The target is an archaeal type II toxin-antitoxin system PemK/MazF family toxin: MIIMSKPKFVEGDIVYCHLPKKEKAEFMENKLSLLLIKRSYGNFNVCRITKKLWKGVLTFKITNEDLEEGKLKAIPSYVVLEDIFTVNERRFSKRKKGKLKENVLDKIKEEIRKSIV

The starting antibody Fv, with heavy (HC) and light (LC) chains each numbered sequentially, is: VH: QVQLVQSGAEVKKPGASVKVSCKASGYSFSSDEYHWVRQAPGQGLEWIGKIDLEDGDKHFNQKFEDRATLTVDRSTSTVYMELSSLRSEDTAVYYCAKEYEDALKYWGQGTTVTVSS VL: DIQMTQSPSSLSASVGDRVTITCRTSGNVDDDLAWYQQKPGKAPKLLIYNADDLADAVPSRFSGSGSGTDYTLTISSLQPEDFATYYCQHSYDDPWTFGGGTKVEIK

Co-folded model of the target and the binder:
Amino acid sequence: MIIMSKPKFVEGDIVYCHLPKKEKAEFMENKLSLLLIKRSYGNFNVCRITKKLWKGVLTFKITNEDLEEGKLKAIPSYVVLEDIFTVNERRFSKRKKGKLKENVLDKIKEEIRKSIV
Amino acid sequence: QVQLVQSGAEVKKPGASVKVSCKASGYSFSSDEYHWVRQAPGQGLEWIGKIDLEDGDKHFNQKFEDRATLTVDRSTSTVYMELSSLRSEDTAVYYCAKEYEDALKYWGQGTTVTVSS
Amino acid sequence: DIQMTQSPSSLSASVGDRVTITCRTSGNVDDDLAWYQQKPGKAPKLLIYNADDLADAVPSRFSGSGSGTDYTLTISSLQPEDFATYYCQHSYDDPWTFGGGTKVEIK
């Protein structure tokens, strides 16, 4: 019996997924990603999460204090705001690895908004 | 499909070093974590350490930290594990494995290293 | 370091038996726990990850359960090809550690 009638994935969830490389029909496999915005037909806008701070790349620093659920293995971690992907939820890992607190997600969305003229 | 092919069996004397290679075939070499695990005859599995190919970060079991070296040759998609100052108790099968969703999903065939005088 | 206590260390069972193997961790691993099967002369094979997620192409008679510090691998109806050694392993933090193994033998 399947009792789960709630959405399986929501904004702020952290999952593994494959992220496309635009110049080739290739993927970056198994990348930790933040579900930023829910779109139509089970699609999400997602940002990659990395453990390294790259010079000149717009990022948002997160730690385990920013999570409502789960745990980051690298502390701190960085949400990469410059690259936003559209990924269908069928391509997410079966199990989410965490979830950001709502206020932290809102701050991330605001940082992205500020970067657009 | 990911495949991990390891170098052949090695016989070494105490005090020598051994370098085991693990060649990855398939698309996803550039940003994954590769692990090394060993198994002495009749014994269980022992984690040696890992290397993150995106940034070169390495983490070791404290037992091996002074003797183990992990390197990568990106041009050949090959990860190397070198163990120095060998002793008879280092006789084991050495495996490389590729991480997927916080588990070791892909394994090399193993490399037998025998240390005897 | 998180220690993994696996029990039993060995068992004898018949085809068709229900087999239960337990893994107790010295600290919470938050379901970052995997189970592997290993046959002699072969590399380990991933069976279960995230405590209860079945790996690709693994028969449904295998299941994982548990949380926190107590985890279980269950084989609902043992088959001839299931006689092997089974290991639990946590990936919660470094170092990753394995349980001592459970050898499942034909009775």

All structures and binding effects here are computed, and none is measured.

Problem: Does combining D to L at HC position 55 with Y to F at LC position 92 enhance predicted binding?

Solution: No, it greatly reduces it. Originally, HC D55 salt-bridges target K51 and touches K52, while LC Y92 contacts target K71. The variant cannot be placed reliably. Losing an acid beside lysines may matter, but neither mutation is tested alone.

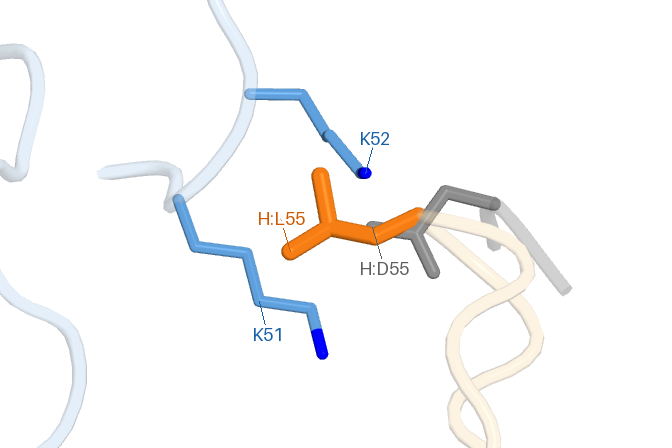
HC D to L at position 55, overlaid on the earlier pose, with the old side chain gray, the new orange, and target K51 and K52 blue. In every panel, a dashed line is a polar contact in that particular model; a bond that most other predictions lack is treated as absent in the text.

Problem: Does S to A at HC position 28 give the target a stronger predicted partner?

Solution: No, an equivalent one. Serine rests against target E29 and alanine only grazes it, so this contact seems to contribute little here.

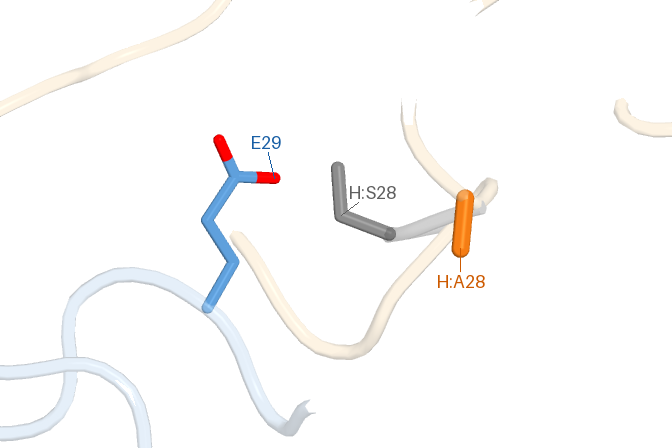
HC S to A at position 28, with target E29.

Problem: With E to Q at HC position 54 and D to E at HC position 57, is the modelled binder stronger or weaker?

Solution: Much weaker. In the current lead, these CDR-H2 acids pair with the target: E54 with R48, and D57 with K51 and K52. No dependable binding pose emerges once one is neutralized and the other lengthened, and either could be responsible.

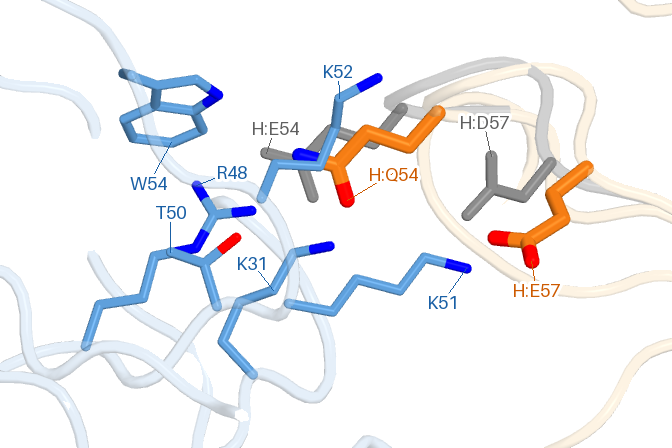
HC E to Q at position 54 and D to E at position 57, with target R48, K51 and K52.

Problem: What does Y to P at HC position 27 do to the complex's predicted strength?

Solution: It strengthens it, and the variant becomes the current lead. Tyrosine lies against target E26 and F27 and hydrogen-bonds to the F27 backbone, whereas proline merely brushes F27 and E29. The contacts do not explain the gain, though proline may stiffen CDR-H1 usefully.

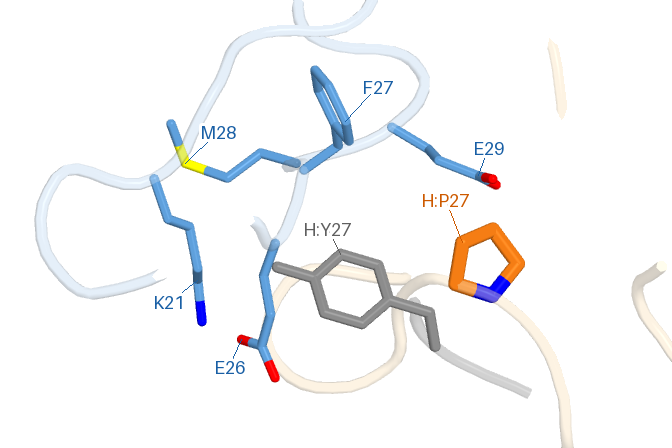
HC Y to P at position 27, with target E26, F27 and E29.

Problem: Does S to D at HC position 31 enhance predicted binding?

Solution: No, it reduces it. Aspartate keeps the backbone hydrogen bond to target K31 and trades contact with M28 for a salt bridge to K21. That bridge may not repay the cost of stripping water from a charge.

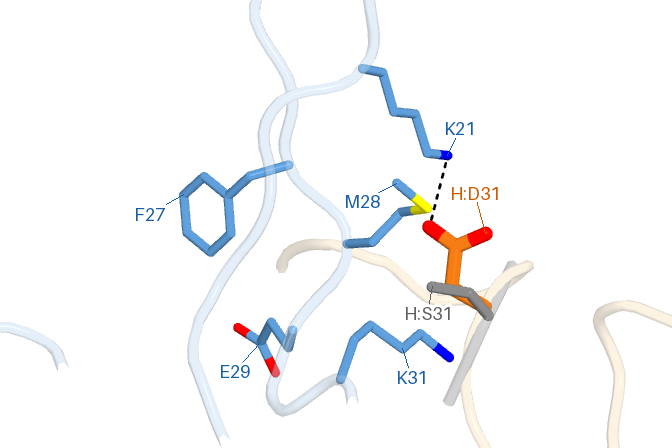
HC S to D at position 31, with target K21, M28 and K31.

Problem: Do D to F at LC position 32 and D to L at LC position 52 make a stronger predicted partner?

Solution: Yes, a stronger one, and it becomes the current lead. LC D32 bridges target K73 and K97, whereas phenylalanine lies against K73. LC position 52 goes from bridging target R95 to skimming it. LC D31 and HC D57 also each lose a bridge. Nonpolar contact with lysine's hydrocarbon stem may compensate, but this step cannot separate the mutations.

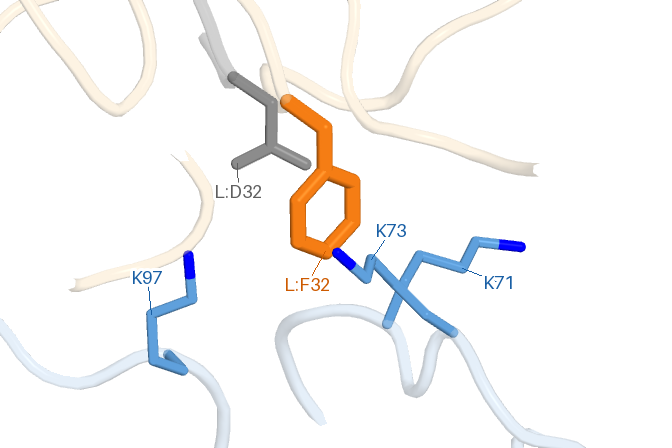
LC D to F at position 32, with target K71, K73 and K97.

Problem: With F to Y at LC position 32, is the modelled binder stronger or weaker?

Solution: Neither; it is comparable. Tyrosine stays against target K73, reaches K97 and hydrogen-bonds to the K71 backbone. The shared ring apparently matters more than the hydroxyl, and phenylalanine stays.

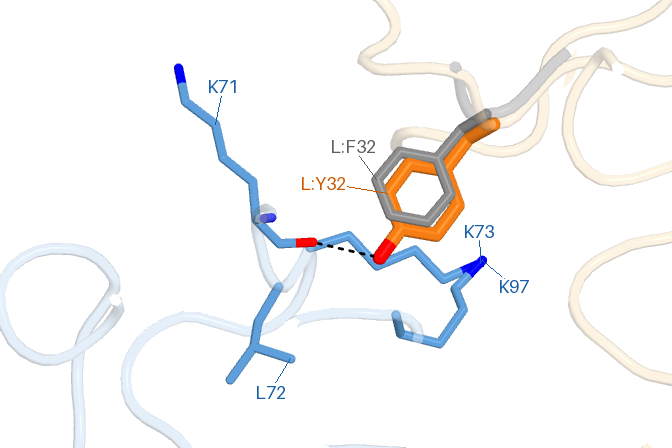
LC F to Y at position 32, with target K71, K73 and K97.

Problem: What does D to E at HC position 52 do to the complex's predicted strength?

Solution: Nothing notable. Both acids bridge target K51, suggesting that either length serves. Nearby, HC E33 switches from target K51 to K31, which HC E54 releases.

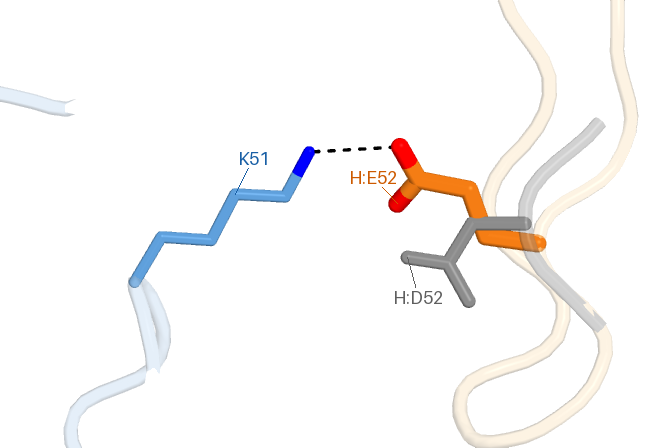
HC D to E at position 52, with target K51.

Problem: Does S to D at both HC position 31 and LC position 91 enhance predicted binding?

Solution: No, it sharply reduces it. HC D31 again bridges target K21. LC position 91 exchanges a backbone hydrogen bond to target K73 for a salt bridge. HC E99 also engages K73, while HC D102 loses its bridge there. The drop exceeds that from HC D31 alone on an earlier lead, casting suspicion on LC D91.

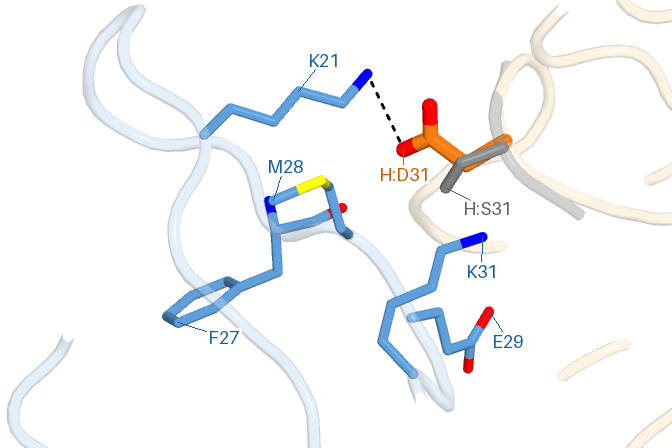
HC S to D at position 31, with target K21, M28 and K31.

Problem: Do S to R at HC position 31 and L to F at LC position 52 make a stronger predicted partner?

Solution: No, a weaker one. Arginine retains serine's contacts but brings positive charge near target R48, and HC S30 loses its hydrogen bond to target K21. Phenylalanine meets target R95 more fully than leucine does. Repulsion is plausible, though neither mutation is isolated.

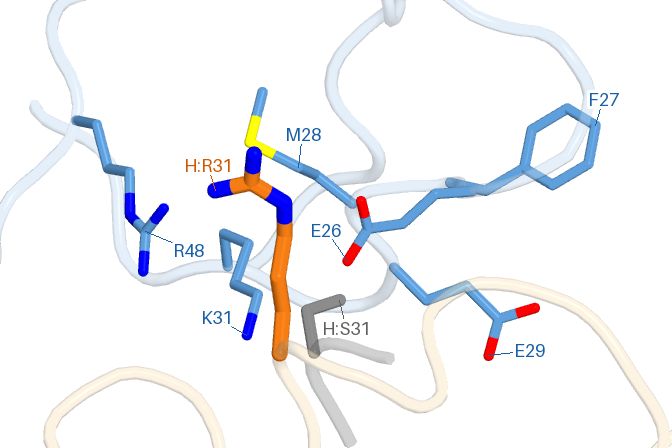
HC S to R at position 31, with target M28, K31 and R48.

Problem: With S to E at LC position 91, is the modelled binder stronger or weaker?

Solution: Much weaker. A salt bridge to target K73 replaces the backbone hydrogen bond. Again HC E99 gains K73, HC D102 loses that bridge, and LC N50 loses its backbone hydrogen bond to target R95. An acid here seems to disrupt a better arrangement around K73.

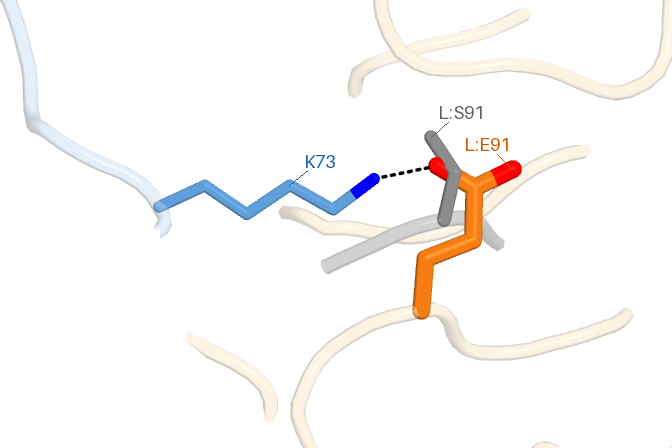
LC S to E at position 91, with target K73.

Problem: What do Y to F at HC position 100 and Y to A at LC position 92 do to the complex's predicted strength?

Solution: They strengthen it, giving a new current lead. HC position 100 eases away from target N30, while LC position 92 scarcely reaches target K73 before or after. HC S28 moves its hydrogen bond from the target F27 backbone to E29. These small shifts neither explain the gain nor single out a mutation.

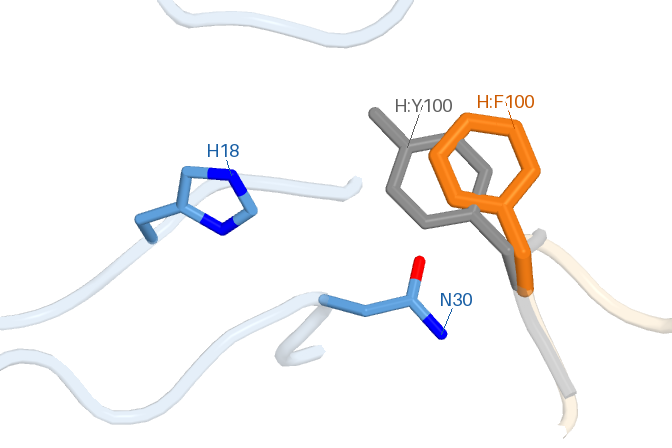
HC Y to F at position 100, with target H18 and N30.

Problem: Does E to I at HC position 101 enhance predicted binding?

Solution: No, it reduces it. Glutamate lies against target Y16 and S93 and makes a backbone hydrogen bond with N30. Isoleucine touches Y16 and N30 but loses that bond and S93, while HC D102 stops nestling against Y16. A branched side chain may distort this stretch of CDR-H3.

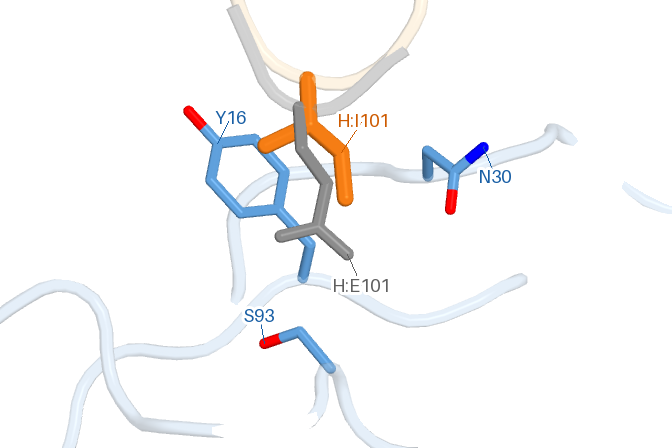
HC E to I at position 101, with target Y16, N30 and S93.

Problem: Do D to P at HC position 57 and D to L at LC position 53 make a stronger predicted partner?

Solution: No, a weaker one. Proline gives up the bridge to target K52 and finds no lasting contact, and leucine only rests against target R95, which aspartate bridges. HC D55 also loses its bridge to target K51. Lost charge pairing probably costs, though each mutation's share is unknown.

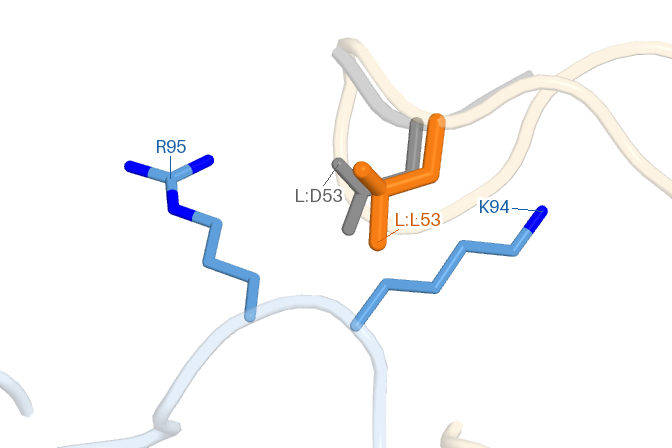
LC D to L at position 53, with target K94 and R95.

Problem: With S to Y at HC position 31 and D to H at HC position 102, is the modelled binder stronger or weaker?

Solution: Weaker. Tyrosine adds contact with target K21 and M28, but HC S28, S30 and E101 lose hydrogen bonds. Histidine keeps aspartate's hydrogen bond to target Y16, yet forfeits its bridges to K73 and K97. Either mutation could contribute.

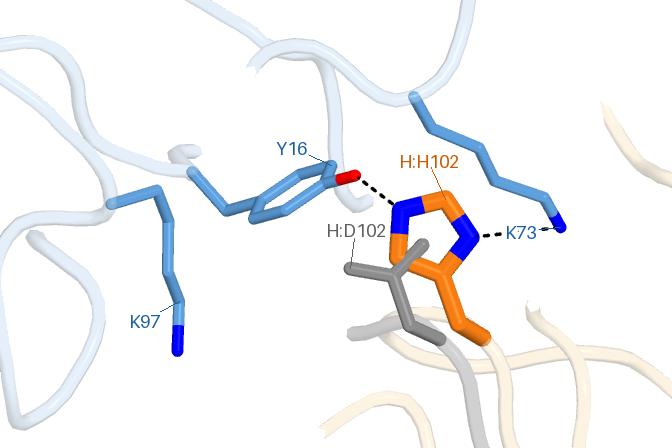
HC D to H at position 102, with target Y16, K73 and K97.

Problem: What do E to V at HC position 101 and S to A at LC position 91 do to the complex's predicted strength?

Solution: They weaken it. Like isoleucine, valine loses target S93 and the hydrogen bond with N30, while alanine preserves the backbone bond to target K73. HC K50 also approaches the like-charged target K51 and K73. The parallel with isoleucine implicates valine without clearing alanine.

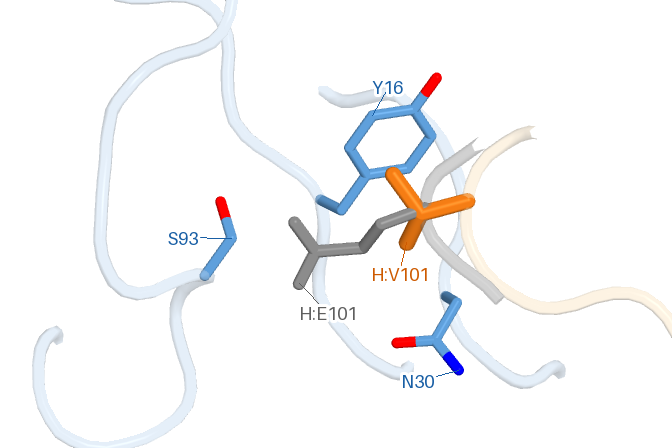
HC E to V at position 101, with target Y16, N30 and S93.

The best design carries HC P27 and F100 with LC F32, L52 and A92, and is predicted to bind far better than the start: VH: QVQLVQSGAEVKKPGASVKVSCKASGPSFSSDEYHWVRQAPGQGLEWIGKIDLEDGDKHFNQKFEDRATLTVDRSTSTVYMELSSLRSEDTAVYYCAKEFEDALKYWGQGTTVTVSS VL: DIQMTQSPSSLSASVGDRVTITCRTSGNVDDFLAWYQQKPGKAPKLLIYNALDLADAVPSRFSGSGSGTDYTLTISSLQPEDFATYYCQHSADDPWTFGGGTKVEIK

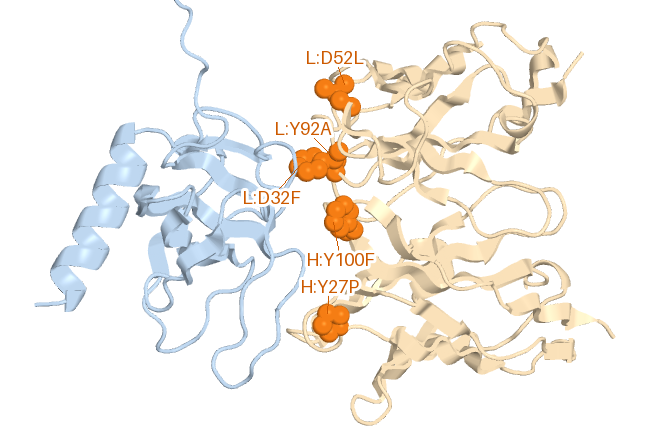
The final complex, with the target pale blue, the binder pale orange and the mutated side chains as orange spheres.

Against this basic surface, the predictions favor well-placed acids. HC E33, D52, E54, D55 and D57 meet target K31, R48, K51 and K52, with glutamate also tolerated at HC position 52. HC D102 bridges target K73 and K97, and LC D53 bridges target R95. HC E101 suits the patch at target Y16, N30 and S93.

They also favor proline at HC position 27 and serine at HC position 31 and LC position 91. An aromatic LC residue 32 against target K73 is favored in combination with LC L52, as is HC F100 with LC A92.

The predictions argue against acids at LC position 91, branched nonpolar residues at HC position 101, stripping CDR-H2 of its acids, and aspartate or, less certainly, bulky residues at HC position 31. An added salt bridge is no guarantee of better predicted binding, especially when it displaces an existing one.